Engineer: The target is WD repeat-containing protein 90-like isoform X5, from Euteleostomi.

Target sequence: MGFGLQKEVLFYSLLQKQVVEKIPLPYFATSLSLSPAACVLAVGFNEHLLRLIDRTAKTEQDYAGHDDAVGLCRFTPSGRRLFTASFNEILVWEVQSR

Starting minibinder: GSPSDLEKNGEFFALTPVQDKKDPTKENVAVAIKDKDGNYIAEFTIPLNISKKELEKTVNRVLPYVSKEMREAIVDLLMEILKEIRKAKQ

Structure prediction before any mutation:
Amino acid sequence: MGFGLQKEVLFYSLLQKQVVEKIPLPYFATSLSLSPAACVLAVGFNEHLLRLIDRTAKTEQDYAGHDDAVGLCRFTPSGRRLFTASFNEILVWEVQSR
Amino acid sequence: GSPSDLEKNGEFFALTPVQDKKDPTKENVAVAIKDKDGNYIAEFTIPLNISKKELEKTVNRVLPYVSKEMREAIVDLLMEILKEIRKAKQ
Repeated sequence: MGFGLQKEVLFYSLLQKQVVEKIPLPYFATSLSLSPAACVLAVGFNEHLLRLIDRTAKTEQDYAGHDDAVGLCRFTPSGRRLFTASFNEILVWEVQSR
Repeated sequence: GSPSDLEKNGEFFALTPVQDKKDPTKENVAVAIKDKDGNYIAEFTIPLNISKKELEKTVNRVLPYVSKEMREAIVDLLMEILKEIRKAKQ
């Protein structure tokens, strides 16, 4: 027996009481953050990769600036900046989508 | 403008399986929560098979400034979601 988890992000709506969106990922994530309006999703990966997913525009952008797994993501309150961290780095990203 | 039905984003959970670099065989789930007012955003990781009691401890720890009623609702909802994920995973 084995537990096989899907490489995806599930969005569950409290209003509809069901999963309303599934976003496939290329690898298993190591971190996850939502922008203030939850329009943008940040996903960190062991592969030293950060992916930003704009749920409104339905676009994805990948960033390879970290030298280790991206274990933490946090949007600023405005959503205009994103802080990401690996074991020994903190990077700040400008989020182009408003 | 005023957000759409997605304005309930503060009543909205994003969940994804995560791989632990030290133990990639663990089945853990990262959870991102935003309350409806955007005042409390929590990101935390839990085992897929977490017990309700342990989930309560985690939620109380990561959302200490959220009301007890809201923490209880979050726990109950997350247990429901994890149950559905576990059922799909056979």

Analyst: All structures and binding changes here are a computational model's predictions, not observations.

Engineer: What does the swap L15R do to the starting design?

Analyst: It is predicted to be deleterious. Binder Leu15, in the first strand, forms a backbone hydrogen bond with target Leu10. Arginine could make that bond too, yet the model cannot place this design reliably. A charge may be unwelcome among the hydrophobic side chains nearby. The starting design remains our template, the best so far.

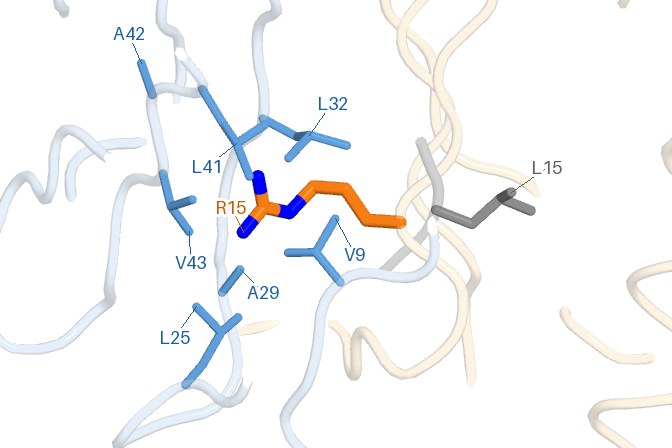
L15R overlaid on the template's pose near target Val9, Leu25 and Leu32, with the old side chain gray, the new one orange and target residues blue. Dashes in these pictures mark polar contacts in a single prediction; the description keeps to bonds found in a majority of the models.

Engineer: And next door, A14E?

Analyst: That design underperforms in silico and is dropped. Binder Ala14 rests against target Phe11 and Leu34. With glutamate, the binding mode becomes uncertain, plausibly because a larger, charged group suits that nonpolar spot poorly.

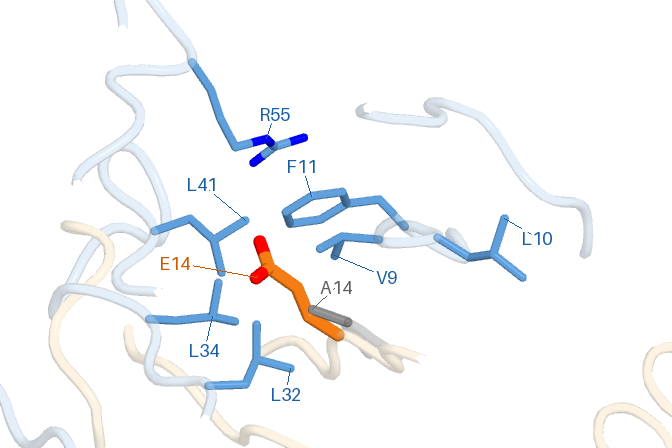
A14E overlaid on the template's pose, near target Phe11 and Leu34.

Engineer: What about E43G, in the third strand?

Analyst: The predicted effect is negative, so glutamate stays. Binder Glu43 only grazes target Leu32, Ser33 and Cys73, which hardly explains why the design loses a clear placement. Glycine's flexibility may weaken the strand itself.

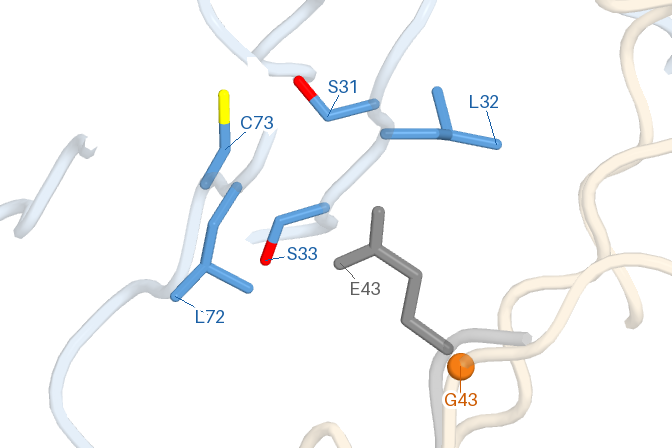
E43G beside target Leu32, Ser33 and Cys73.

Engineer: How do E11N, L15E, E80D and K89R fare together?

Analyst: They are predicted to destabilize the complex, and none is kept. In the template, binder Glu11 and Leu15 pair through their backbones with target Leu14 and Leu10. In the third helix, Lys89 touches target Leu5, while Glu80 has no lasting partner. No dependable structure emerges, and the blame cannot be assigned to one swap.

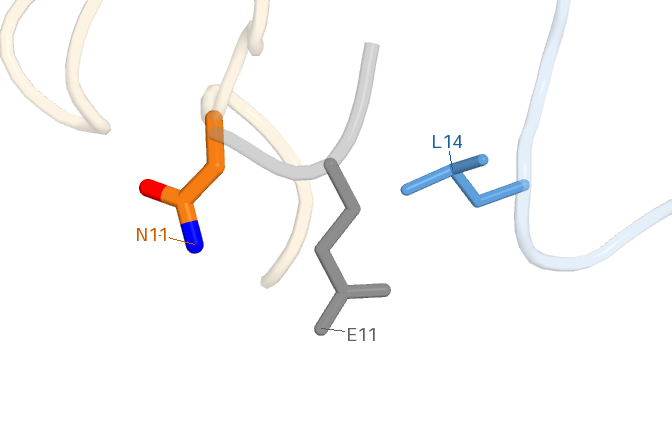
E11N overlaid on the template's pose, beside target Leu14.

Engineer: What happens with A14V?

Analyst: It is predicted to be deleterious, leaving the template unchanged. Valine is nonpolar, like target Phe11 and Leu34, but the model is unsure how this design sits. Since glutamate also underperforms here, I infer that there is little room beyond alanine's methyl group.

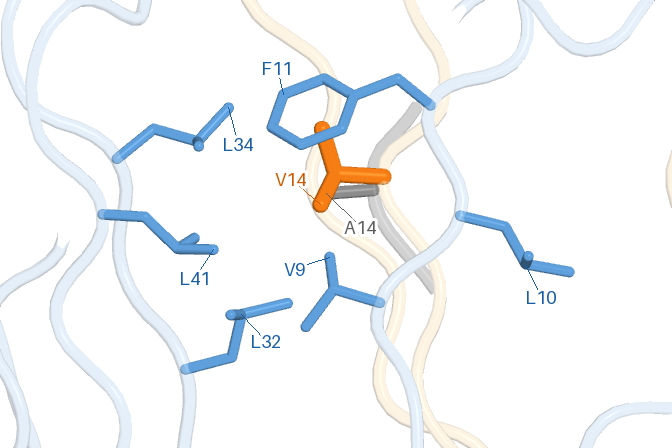
A14V near target Val9, Phe11 and Leu34.

Engineer: Suppose we combine L15Y, E27R, E43G and E80Q.

Analyst: The combination underperforms in silico and is set aside. Binder Glu27, in the second strand, hydrogen-bonds to the backbone of target Phe3 and touches Leu5. Arginine reverses its charge, while tyrosine enlarges position 15. The resulting arrangement is unresolved, and because E43G is unfavorable alone, we learn little about the other swaps.

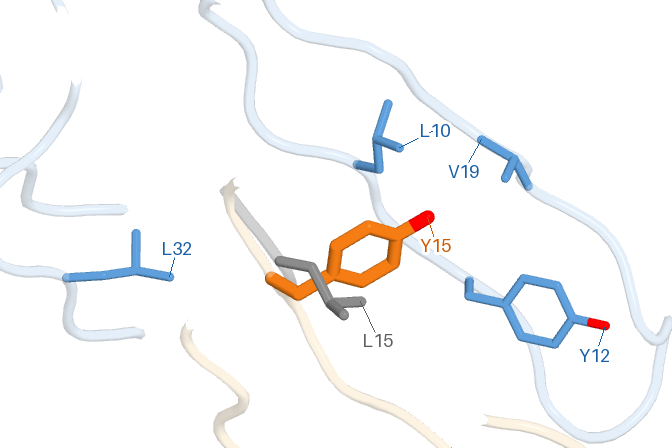
L15Y near target Leu10, Tyr12 and Val19.

Engineer: What does A32E do?

Analyst: Its predicted effect is negative, so alanine remains. Binder Ala32, in the second strand, meets target Leu34. The glutamate design has no trustworthy placement, perhaps because covering a carboxylate with leucine costs it water without supplying a polar partner.

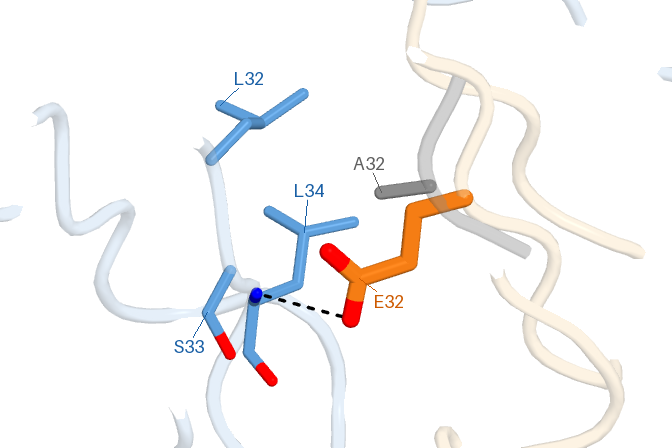
A32E near target Leu32, Ser33 and Leu34.

Engineer: And L77T, in the third helix?

Analyst: That swap is predicted to be beneficial, and the design becomes the template. Binder Leu77 lies against target Tyr12 and Leu14, and the smaller, more polar threonine touches the same residues. The contacts don't explain the gain.

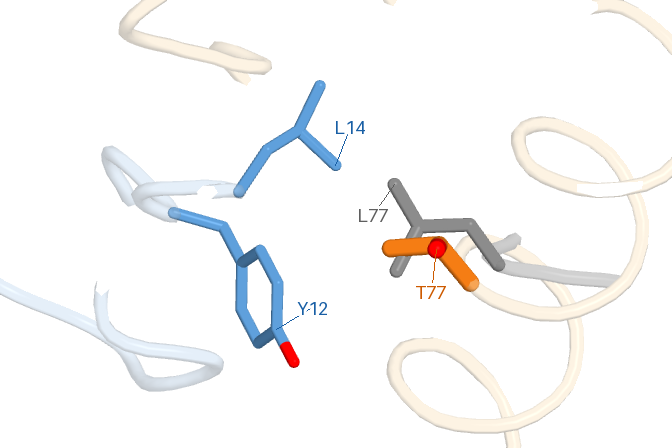
L77T beside target Tyr12 and Leu14.

Engineer: How does A30N compare with that template?

Analyst: It is predicted to destabilize the complex severely, and is discarded. Binder Ala30, in the second strand, sits against target Leu32. With asparagine, the model finds no convincing fit. A bulkier, polar amide probably suits that leucine surface less well than a methyl group does.

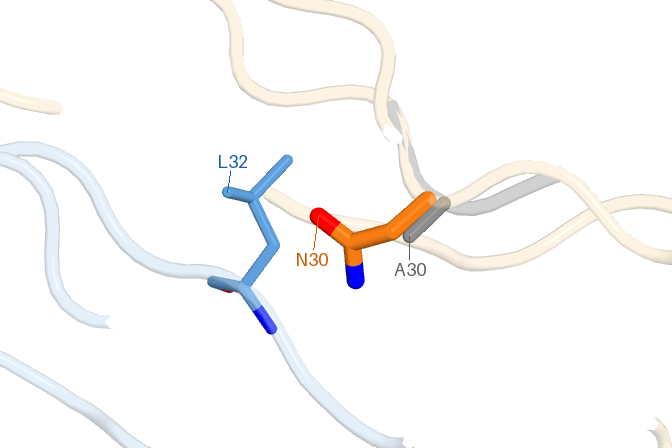
A30N overlaid on the template's pose, beside target Leu32.

Engineer: What about G10I?

Analyst: It outperforms in silico by a wide margin and becomes the template. Binder Gly10, in the loop before the first strand, only brushes target Leu14. Isoleucine supplies a branched hydrocarbon side chain that settles against that leucine, and this added hydrophobic contact likely drives the gain.

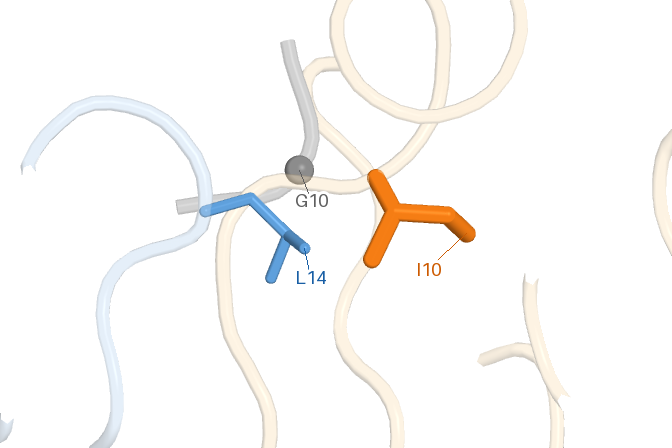
G10I beside target Leu14.

Engineer: What follows from K34L?

Analyst: The predicted effect is negative, and lysine stays. Binder Lys34, in the second strand, lies along the target loop of Pro36, Ala37 and Ala38. Leucine instead contacts target Phe11 and Leu34, while binder Phe12 loses both and meets target Ser13. Binder Ile85 gains target Leu5, but Ile10 loses target Leu14. The new leucine seems to compete with Phe12, so a locally sensible hydrophobic contact may cost more elsewhere.

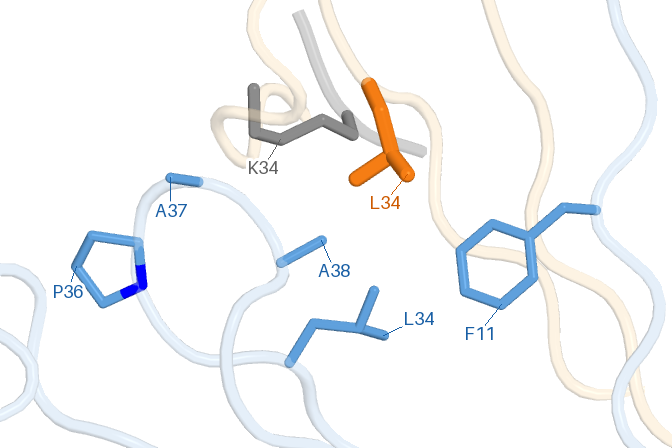
K34L with target Phe11, Leu34, Pro36, Ala37 and Ala38.

Engineer: Now take F12V, F13L, L15S and Y40F together.

Analyst: They are predicted to be strongly deleterious, so the template stands. Binder Phe12 covers target Phe11, Leu34 and Ala38. Binder Phe13 pairs with the backbone of target Tyr12 and touches Leu14, whereas Tyr40, in a loop, has no persistent contact. The design cannot be positioned with confidence. Shrinking the side chains at 12, 13 and 15 may strip too much nonpolar surface from the first strand, though no swap is isolated.

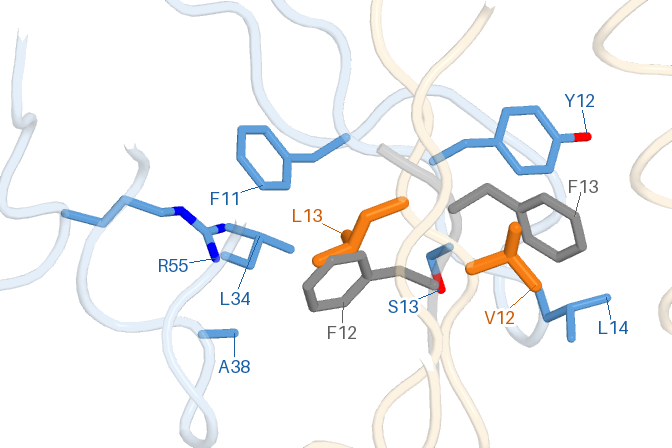
F13L and F12V near target Phe11, Tyr12, Leu14 and Leu34.

Engineer: How about E7L, E11L, P17F and V18A?

Analyst: That design underperforms badly in silico and is not kept. In the template, binder Glu7, in the first helix, forms a salt bridge with target Lys17, and Glu11 bonds to the backbone of target Leu14. Binder Pro17 meets target Phe28, and Val18 meets Ala29 and Thr30. Leucine cannot keep the salt bridge and alanine offers less surface, but with the new structure uncertain, these are only possible causes.

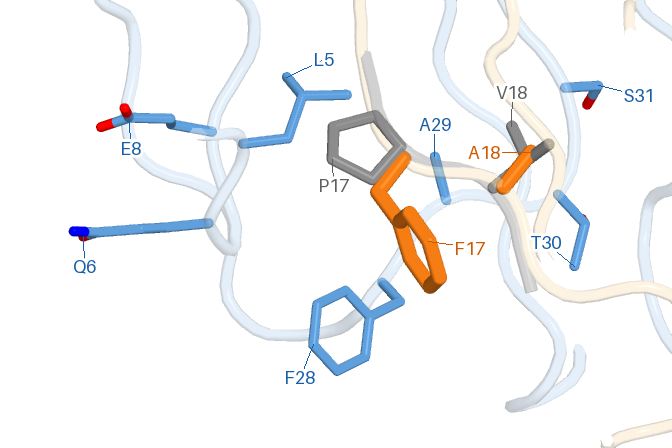
P17F and V18A near target Phe28, Ala29 and Thr30.

Engineer: And T16V, P17I, D35S and Y40V?

Analyst: Together they are predicted to stabilize the complex, and all enter the template. Binder Val16 gives up threonine's hydrogen bond to the backbone of target Glu8, but keeps target Val9 and Leu32 and adds Ala29, nonpolar neighbors that suit valine. Position 17 trades target Phe28 for Gln6. Binder Val40, unlike the tyrosine, touches target Leu34 and Pro36 and forms a backbone hydrogen bond with that proline. Position 35 stays clear of the target.

Elsewhere, binder Glu27, Asn39 and Ile81 gain target Gln6, Pro36 and Phe3 respectively, while binder Lys21 and Lys89 lose target Asn46 and Leu5. The credit belongs to the set as a whole.

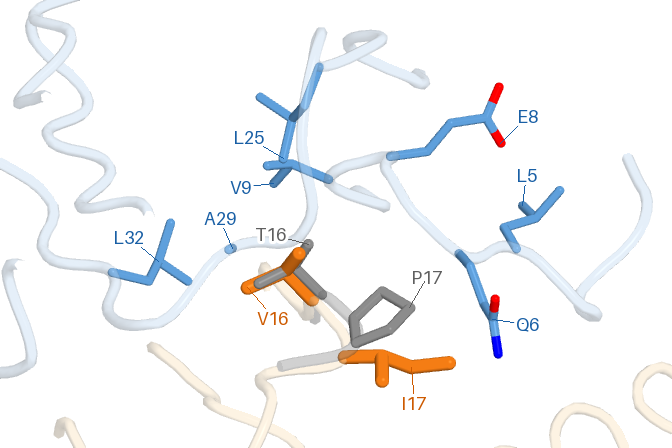
T16V and P17I near target Gln6, Glu8, Val9, Ala29 and Leu32.

Engineer: What does E84R do?

Analyst: It is predicted to be about neutral and is not carried forward. Binder Glu84, in the third helix, touches target Phe3, while arginine finds no regular partner. Binder Thr77 also loses target Tyr12, and Ala88 loses target Gly4. These particular helix contacts appear to contribute little.

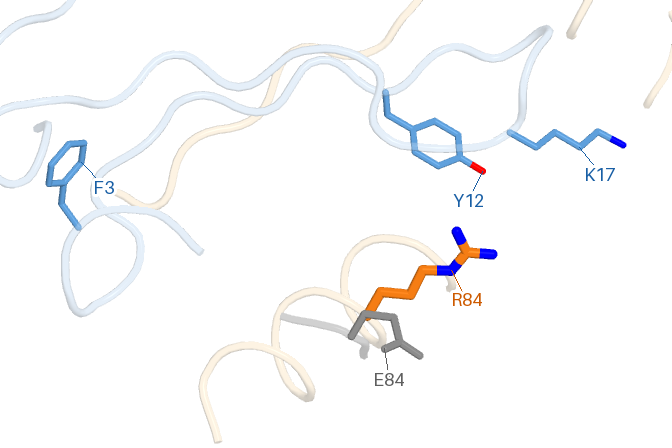
E84R with target Phe3, Tyr12 and Lys17.

Engineer: What about F12V, A14G, I17R and E43D?

Analyst: The predicted effect is sharply negative, and the template holds. The swaps trim binder Phe12 and Ala14, both against target Phe11, and put a charge where Ile17 meets target Gln6. Binder Glu43 by now hydrogen-bonds to target Ser33 and the Leu34 backbone and forms a salt bridge with Arg74, partners that a shorter aspartate might not reach. No reliable complex is predicted, and any of these changes could contribute.

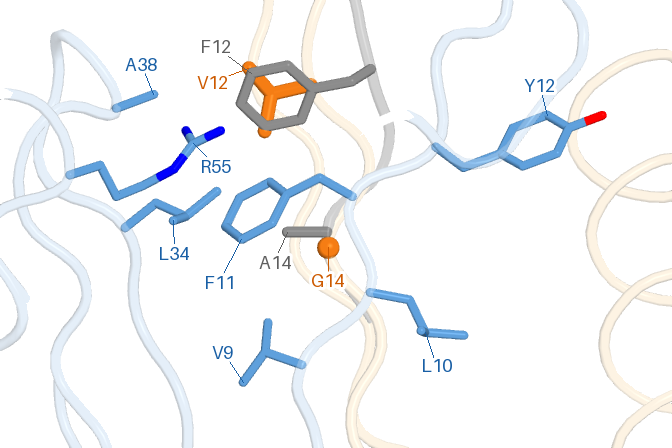
F12V and A14G near target Phe11, Leu34 and Ala38.

Engineer: Which design comes out best overall?

Analyst: The one carrying G10I, T16V, P17I, D35S, Y40V and L77T. It far outperforms the start in silico, with a confidently modelled interface.

Final sequence: GSPSDLEKNIEFFALVIVQDKKDPTKENVAVAIKSKDGNVIAEFTIPLNISKKELEKTVNRVLPYVSKEMREAIVDTLMEILKEIRKAKQ

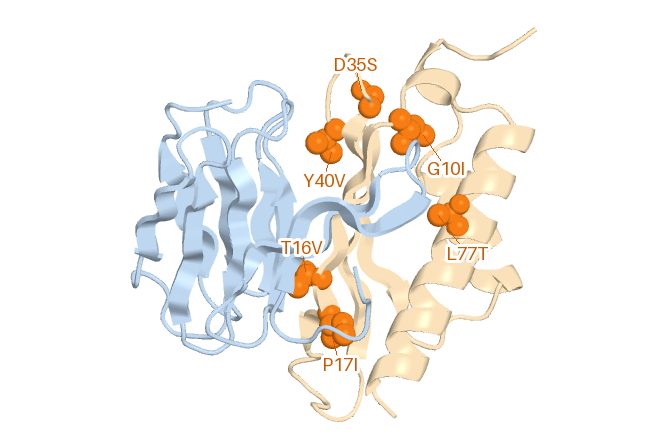
The whole final complex, with the target pale blue, the binder pale orange and side chains that differ from the start as orange spheres.

Engineer: So what does this target want from a binder?

Analyst: The predictions favor a strand whose backbone pairs with target Leu14, Tyr12, Leu10 and Ala29 through binder positions 11, 13, 15 and 19. Around it they favor nonpolar side chains of suitable size: isoleucine at 10 against target Leu14, and alanines at 14, 30 and 32 facing target Phe11, Leu32 and Leu34. The best design also uses phenylalanines at 12 and 13 and valines at 16, 18 and 40, though their individual worth is untested.

Among polar residues, the predictions favor threonine at 77, lysine at 34 along the target loop, and glutamate at 43 near target Ser33 and Arg74. Binder Lys21 adds a salt bridge to target Asp68. They disfavor larger side chains at the three alanines, arginine at 15, glycine at 43, and a leucine at 34 that appears to displace binder Phe12.